The starting design is a nanobody that sits against a cysteine-rich CPCC domain-containing protein from Bacillota, using all three CDR loops and part of its framework. Every structure and outcome here is computed rather than measured, with substitutions judged from predicted complexes.

Target: MKKYRCLCCGNLTLATRAEYDICPVCFWEDDAYLMLDGDEMRFLYYEQKPLPEDLLNLHSGANHGLTLKEGQQNYKAFGACEKEMIPHVRKPKPFEKS

Starting nanobody: QLQLVESGGGLVQAGGSMRLSCAASGTESIPRMGWHRQAPGKQRELVAEILGGVPYYDDSVKGRFTISRDNTKNTVYLQMNSLKVEDTAVYYCAAVTVYYDDGDPEYKRYWGQGTQVTVSS

Co-folded model of the target and the binder:
Amino acid sequence: MKKYRCLCCGNLTLATRAEYDICPVCFWEDDAYLMLDGDEMRFLYYEQKPLPEDLLNLHSGANHGLTLKEGQQNYKAFGACEKEMIPHVRKPKPFEKS
Amino acid sequence: QLQLVESGGGLVQAGGSMRLSCAASGTESIPRMGWHRQAPGKQRELVAEILGGVPYYDDSVKGRFTISRDNTKNTVYLQMNSLKVEDTAVYYCAAVTVYYDDGDPEYKRYWGQGTQVTVSS
């Protein structure tokens, strides 16, 4: 079964792309905001590393207006995309880190 | 399985008020509950939600809308005051549940069927 990489924490935790699936490791919600106006180039950025700066600075409505960059910084700092979600997240499983 | 039952909605004149309710049924814990809306020709957007007891509001509704939650009934309310024509949309109750499998949390997003709010000039 194909898993999609959460753009916030980098773990292979999502069952779908851009359909509001929620990463159980960092609680980032994978909304369709990054695909606004049918821009397939934004979708292709999900597969690139490193992610372009303009993608990192887009504001996600589903994540309370956080940019992806802010979510990533929060994850590194306290293990979740937002402080309020710290009690609800978990560590990544070994098969999710690959 | 979670079910979300919305009530409220309808037609209101600009400047008016309306209150939406959404009751959740099921046994799952619901750490995140609130409202999204979708206007014609636009993508669905977050309006307000309660996460860990803390309310969040989109900037377009701050000071006009108030979200509250009754945890004993698993019900969320959206009081909408000073309504504007641009608030016209289908409003969806939205919830995120968590369940634990051997101490590991798993999350799932649920949507209500939506209720039309129409603000006339």

Numbering runs sequentially along each chain, not by an antibody scheme. In the binder's CDR3, Tyr107 lies against target Pro24, Phe27 and His88, Val96 meets target Ile22, and Asp104 and Pro105 rest on target Arg90. Binder Arg32 and Arg109 both form salt bridges with target Glu29. CDR2 reaches target His64 and Met85, while the framework touches target Tyr20 and Gly61. Each mutant is made from, and compared with, the best design so far, called the reference.

Q: Binder Pro105, in CDR3, rests on Arg90 in a target loop. What does P105V do?

A: It is predicted to destabilize the complex. The mutant cannot be placed reliably, so its contacts are unknown. Proline's ring may hold CDR3 in a shape that valine does not maintain.

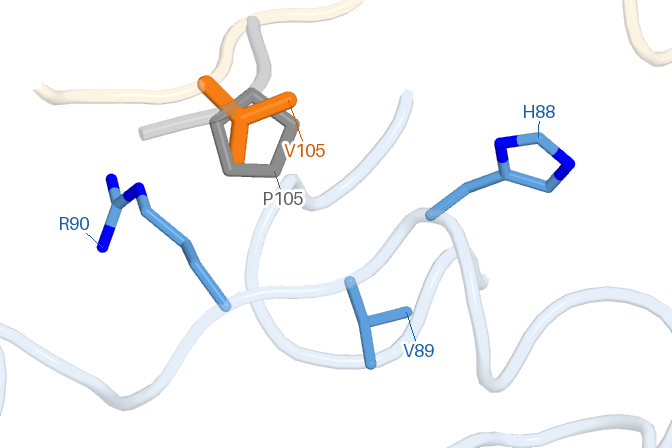
P105V near target His88, Val89 and Arg90, with the old side chain gray, the new one orange and target residues blue. These views use one predicted model apiece and draw its polar contacts as dashes; a bond that most other predictions lack is treated as absent in the text.

Q: Binder Glu49, in CDR2, lies against target His64 and hydrogen-bonds to it. How does E49R fare?

A: This charge reversal is expected to hurt, and no dependable binding arrangement emerges. Arginine is longer and cannot accept a hydrogen bond as a carboxylate does, which probably spoils the pairing with histidine.

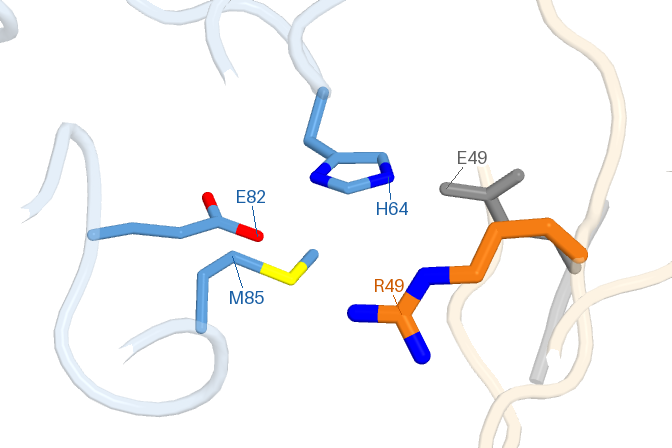
E49R beside target His64, Glu82 and Met85.

Q: Binder Glu106, in CDR3, only grazes target Arg90 and Lys93. What follows from E106D?

A: Predicted stability is about the same, and the reference stays. The shorter aspartate makes no consistent target contact, but there was apparently little to lose.

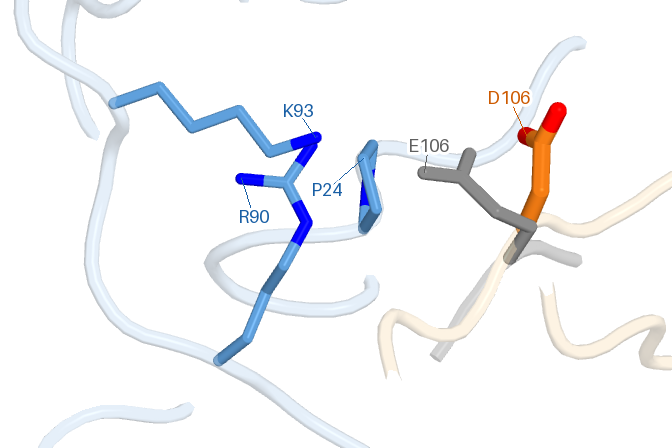
E106D with target Pro24, Arg90 and Lys93.

Q: Binder Asp104, also in CDR3, lies against target Arg90. What happens with D104L?

A: The substitution is predicted to stabilize the complex, and this mutant becomes the reference. Leucine keeps the contact, perhaps fitting the arginine's hydrocarbon stem. Binder Asp101 gains a salt bridge to target Lys93, and the backbone of binder Pro105 hydrogen-bonds to target Arg90, although binder Glu106 nears the like-charged target Glu96. The benefit may come from how the whole loop settles.

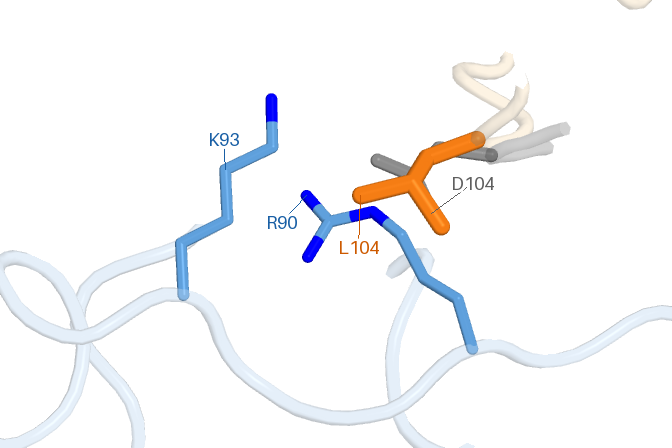
D104L next to target Arg90 and Lys93.

Q: Binder Leu51, in CDR2, touches Met85 and His88 in a helical part of the target. Binder Tyr107 covers target Ile22, Pro24, Phe27 and His88, and hydrogen-bonds to that histidine's backbone. What about L51Y with Y107E?

A: Together they are expected to hurt badly, leaving no trustworthy placement. Putting a charge on a largely nonpolar patch is a plausible cause, but the added bulk at binder position 51 could also contribute.

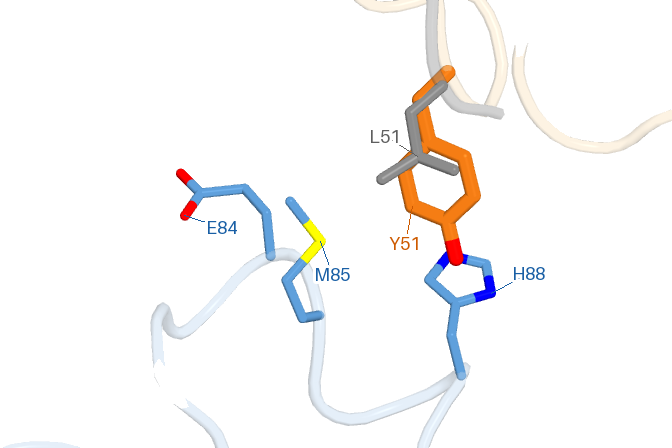
L51Y, overlaid on the earlier design's pose, with target Glu84, Met85 and His88.

Q: Binder Val96 meets Ile22 on a target strand. What is the effect of V96K?

A: Strong destabilization is predicted, and the binder's position becomes uncertain. A long, charged lysine probably fits poorly beside the nonpolar isoleucine.

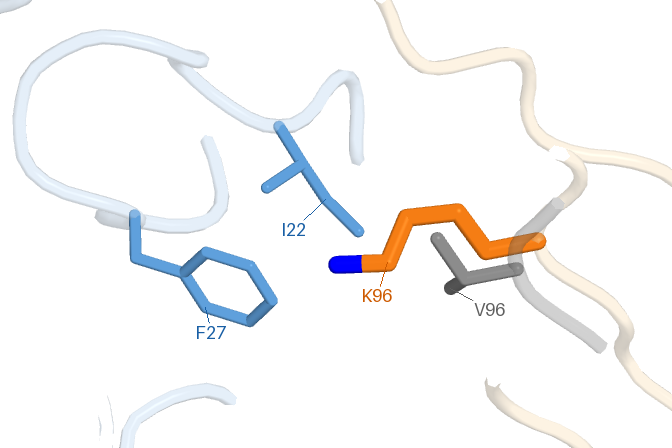
V96K near target Ile22 and Phe27.

Q: Binder Tyr56, in CDR2, leans on target His64. What does Y56D change?

A: It is expected to hurt. Aspartate still touches the histidine and adds a hydrogen bond to it, while binder Gln43 gains contact with target Leu36. The contacts alone do not explain the setback, though a broad aromatic face may be worth more here than the new bond.

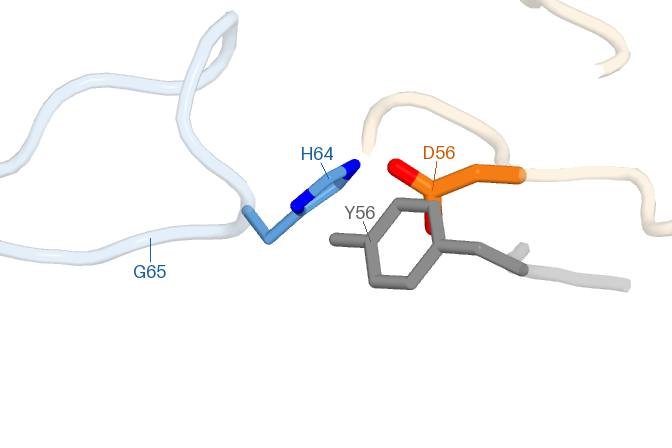
Y56D beside target His64 and Gly65.

Q: With binder Tyr56 on target His64, and binder Tyr107 on the patch around target Phe27, how do Y56L and Y107R fare together?

A: The pair is predicted to destabilize the complex severely. No reliable arrangement is found. Losing either aromatic ring could be responsible, and their effects cannot be separated.

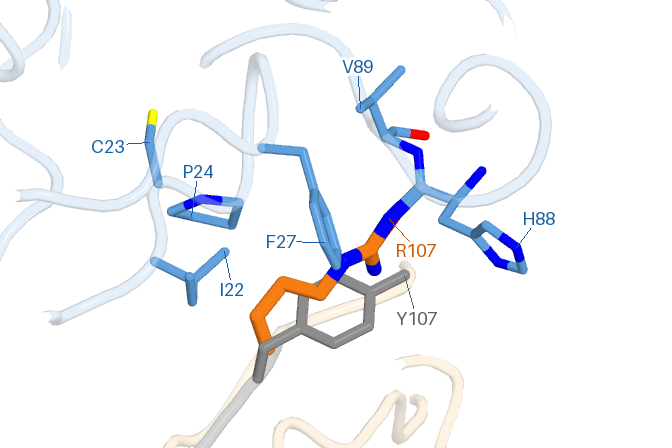
Y107R among target Ile22, Pro24, Phe27 and His88.

Q: Binder Glu49 hydrogen-bonds to target His64, and binder Tyr107 to the backbone of target His88. What comes of E49P with Y107I?

A: A large loss of stability is expected. The binder shifts, with proline just brushing target Gly61 and Ala62, and isoleucine keeping target Ile22, Pro24 and Phe27 but not His88. New contacts form with target Glu82, His64 and Gly65, while links to target Tyr20, Arg90 and Lys93 are lost. The two original hydrogen bonds may help hold the binder in register, but neither substitution can be blamed alone.

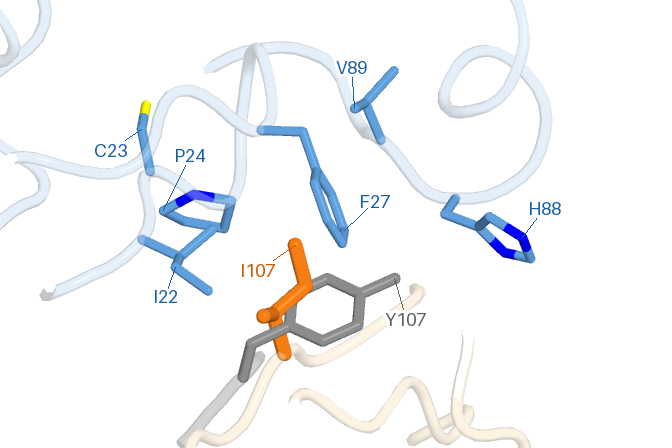
Y107I among target Ile22, Pro24, Phe27 and His88.

Q: Binder Arg109, in CDR3, forms a salt bridge with target Glu29 and a hydrogen bond to the backbone of target Tyr20. What does R109Y do?

A: It is predicted to destabilize the complex greatly. Tyrosine touches target Tyr20, Ile22 and Glu29 and hydrogen-bonds to that glutamate, while binder Arg32 leaves target Phe27. The neutral ring seemingly cannot make up for the lost salt bridge and backbone bond.

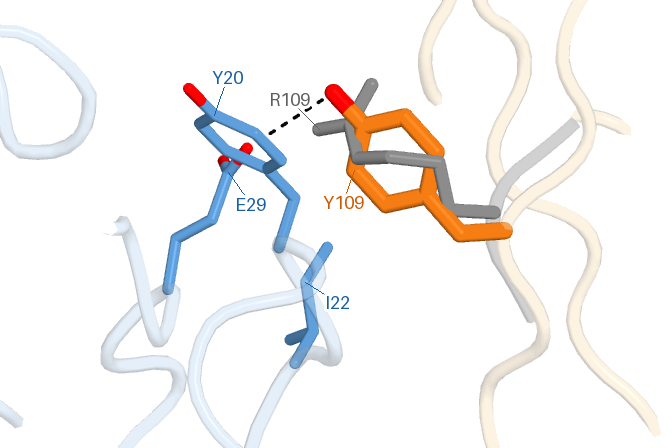
R109Y with target Tyr20, Ile22 and Glu29.

Q: Binder Pro105 now holds target Arg90 through both packing and a backbone hydrogen bond. What about P105L?

A: Leucine is expected to hurt a great deal, and the mutant has no convincing docked position. As with valine, a nonpolar side chain is not enough, which suggests that proline's constrained backbone matters.

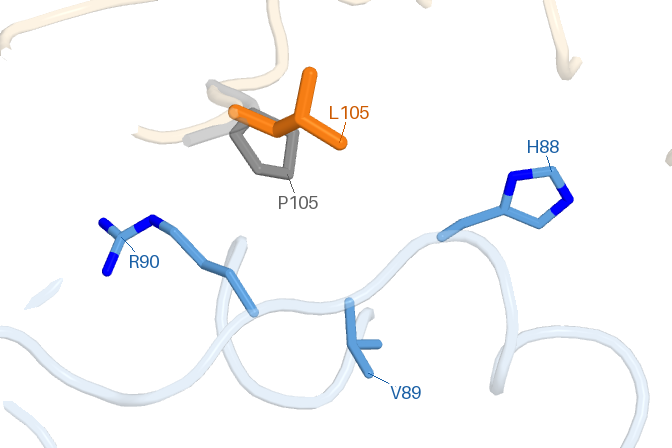
P105L near target His88, Val89 and Arg90.

Q: Binder Leu104 lies along target Arg90. How does L104Q compare?

A: The complex is predicted to be less stable. Glutamine keeps the contact, and binder Gln43 picks up target Ala32, so the contacts offer no clear explanation.

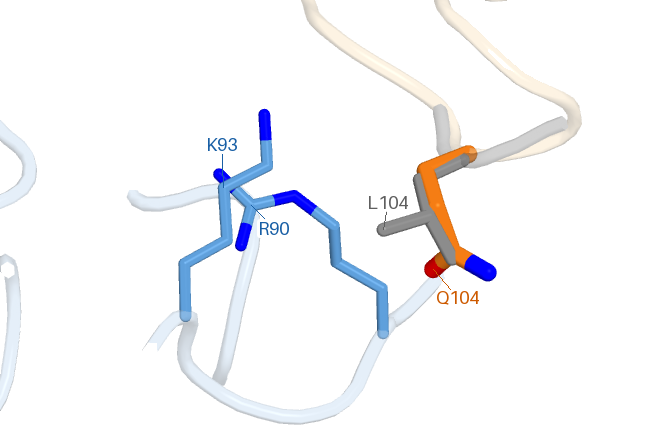
L104Q next to target Arg90 and Lys93.

Q: In the current reference, binder Glu106 forms salt bridges with target Arg90 and Lys93 while sitting near target Glu96. What happens with E106I?

A: This is expected to destabilize the complex sharply, with no clear placement for the binder. Losing both salt bridges probably outweighs any relief from the neighboring negative charge.

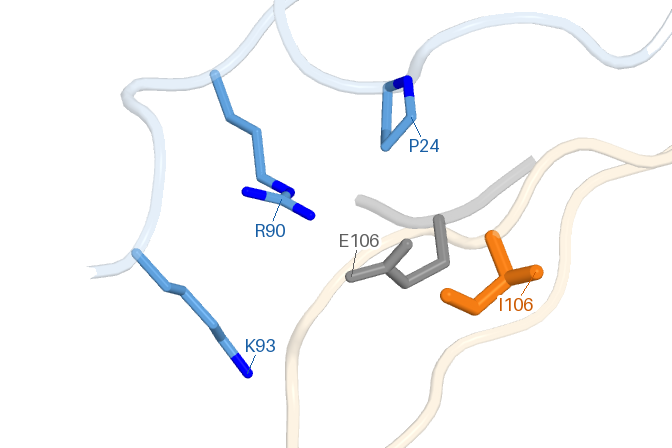
E106I with target Pro24, Arg90 and Lys93.

Q: Binder Val96 touches target Ile22, and binder Glu106 pairs with target Arg90 and Lys93. What do V96A and E106D do together?

A: They are expected to help, and both enter the reference. Alanine only skims the isoleucine. Aspartate keeps both salt bridges and is no longer close to target Glu96, while binder Leu104 gains target Lys93. Reduced repulsion may contribute, but E106D alone was neutral in the starting design, and neither substitution is isolated in this background.

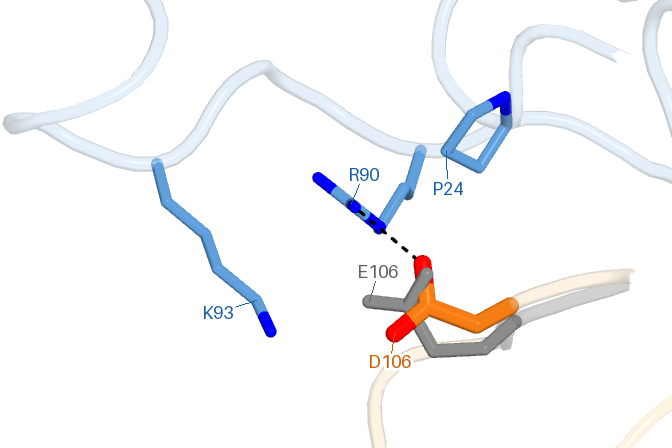
E106D beside target Pro24, Arg90 and Lys93.

Q: Binder Arg32, in CDR1, rests on target Phe27 and forms a salt bridge with target Glu29. What is the effect of R32M?

A: Methionine is predicted to stabilize the complex and is carried forward. It gives up the salt bridge but stays on the phenylalanine. Binder Arg109 gains contact with target Ile22, while binder Asp106 comes near target Glu96. A flexible nonpolar chain may suit the aromatic ring better, with binder Arg109 still there to pair with target Glu29.

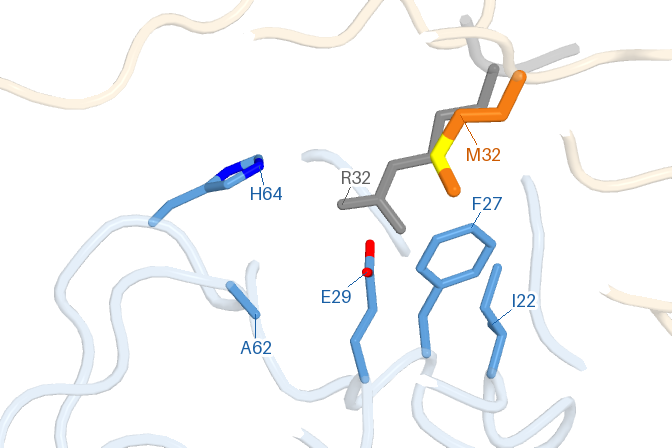
R32M near target Ile22, Phe27 and Glu29.

Q: Binder Leu104 now touches both target Arg90 and Lys93. What does L104E do?

A: It is expected neither to help nor to hurt appreciably, so leucine stays. Glutamate touches only the arginine, without a salt bridge. General attraction to this basic loop might offset lost packing, though the contacts do not explain why aspartate fared less well earlier.

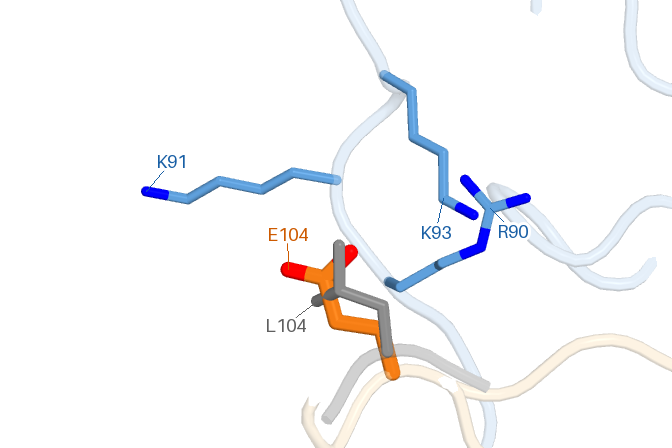
L104E with target Arg90, Lys91 and Lys93.

The best design overall carries R32M, V96A, D104L and E106D. It is predicted to form a far more stable complex than the start, with a confidently modelled interface.

Final nanobody: QLQLVESGGGLVQAGGSMRLSCAASGTESIPMMGWHRQAPGKQRELVAEILGGVPYYDDSVKGRFTISRDNTKNTVYLQMNSLKVEDTAVYYCAAATVYYDDGLPDYKRYWGQGTQVTVSS

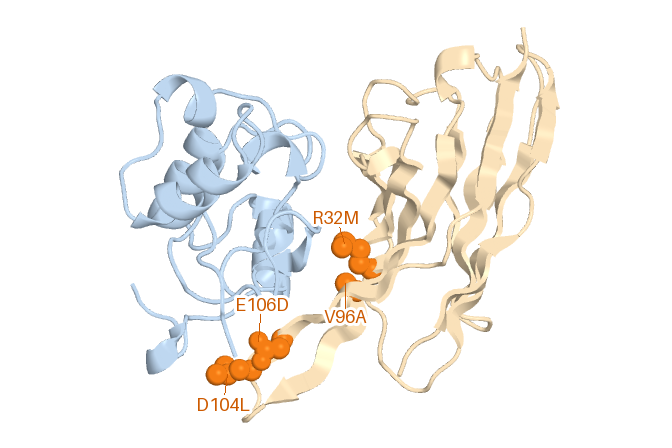
The whole final complex, with the target pale blue, the binder pale orange and side chains that differ from the start as orange spheres.

Q: What does this target want from a binder?

A: The predictions favor nonpolar cover for the patch around target Ile22, Pro24 and Phe27. Binder Tyr107 appears central, although it was only replaced alongside other substitutions. Methionine is preferred to arginine at binder position 32, and a small nonpolar residue suits position 96. Around this patch, the models favor binder Arg109 for target Glu29, and binder Glu49 and Tyr56 for target His64.

Facing target Arg90 and Lys93, they favor proline at binder position 105, an acidic residue at 106, and leucine at 104, where glutamate does about as well. They argue against lysine at binder position 96, arginine at 49, aspartate at 56, and aspartate or glutamine at 104, and against giving up the proline at 105 or the charges at 106 and 109.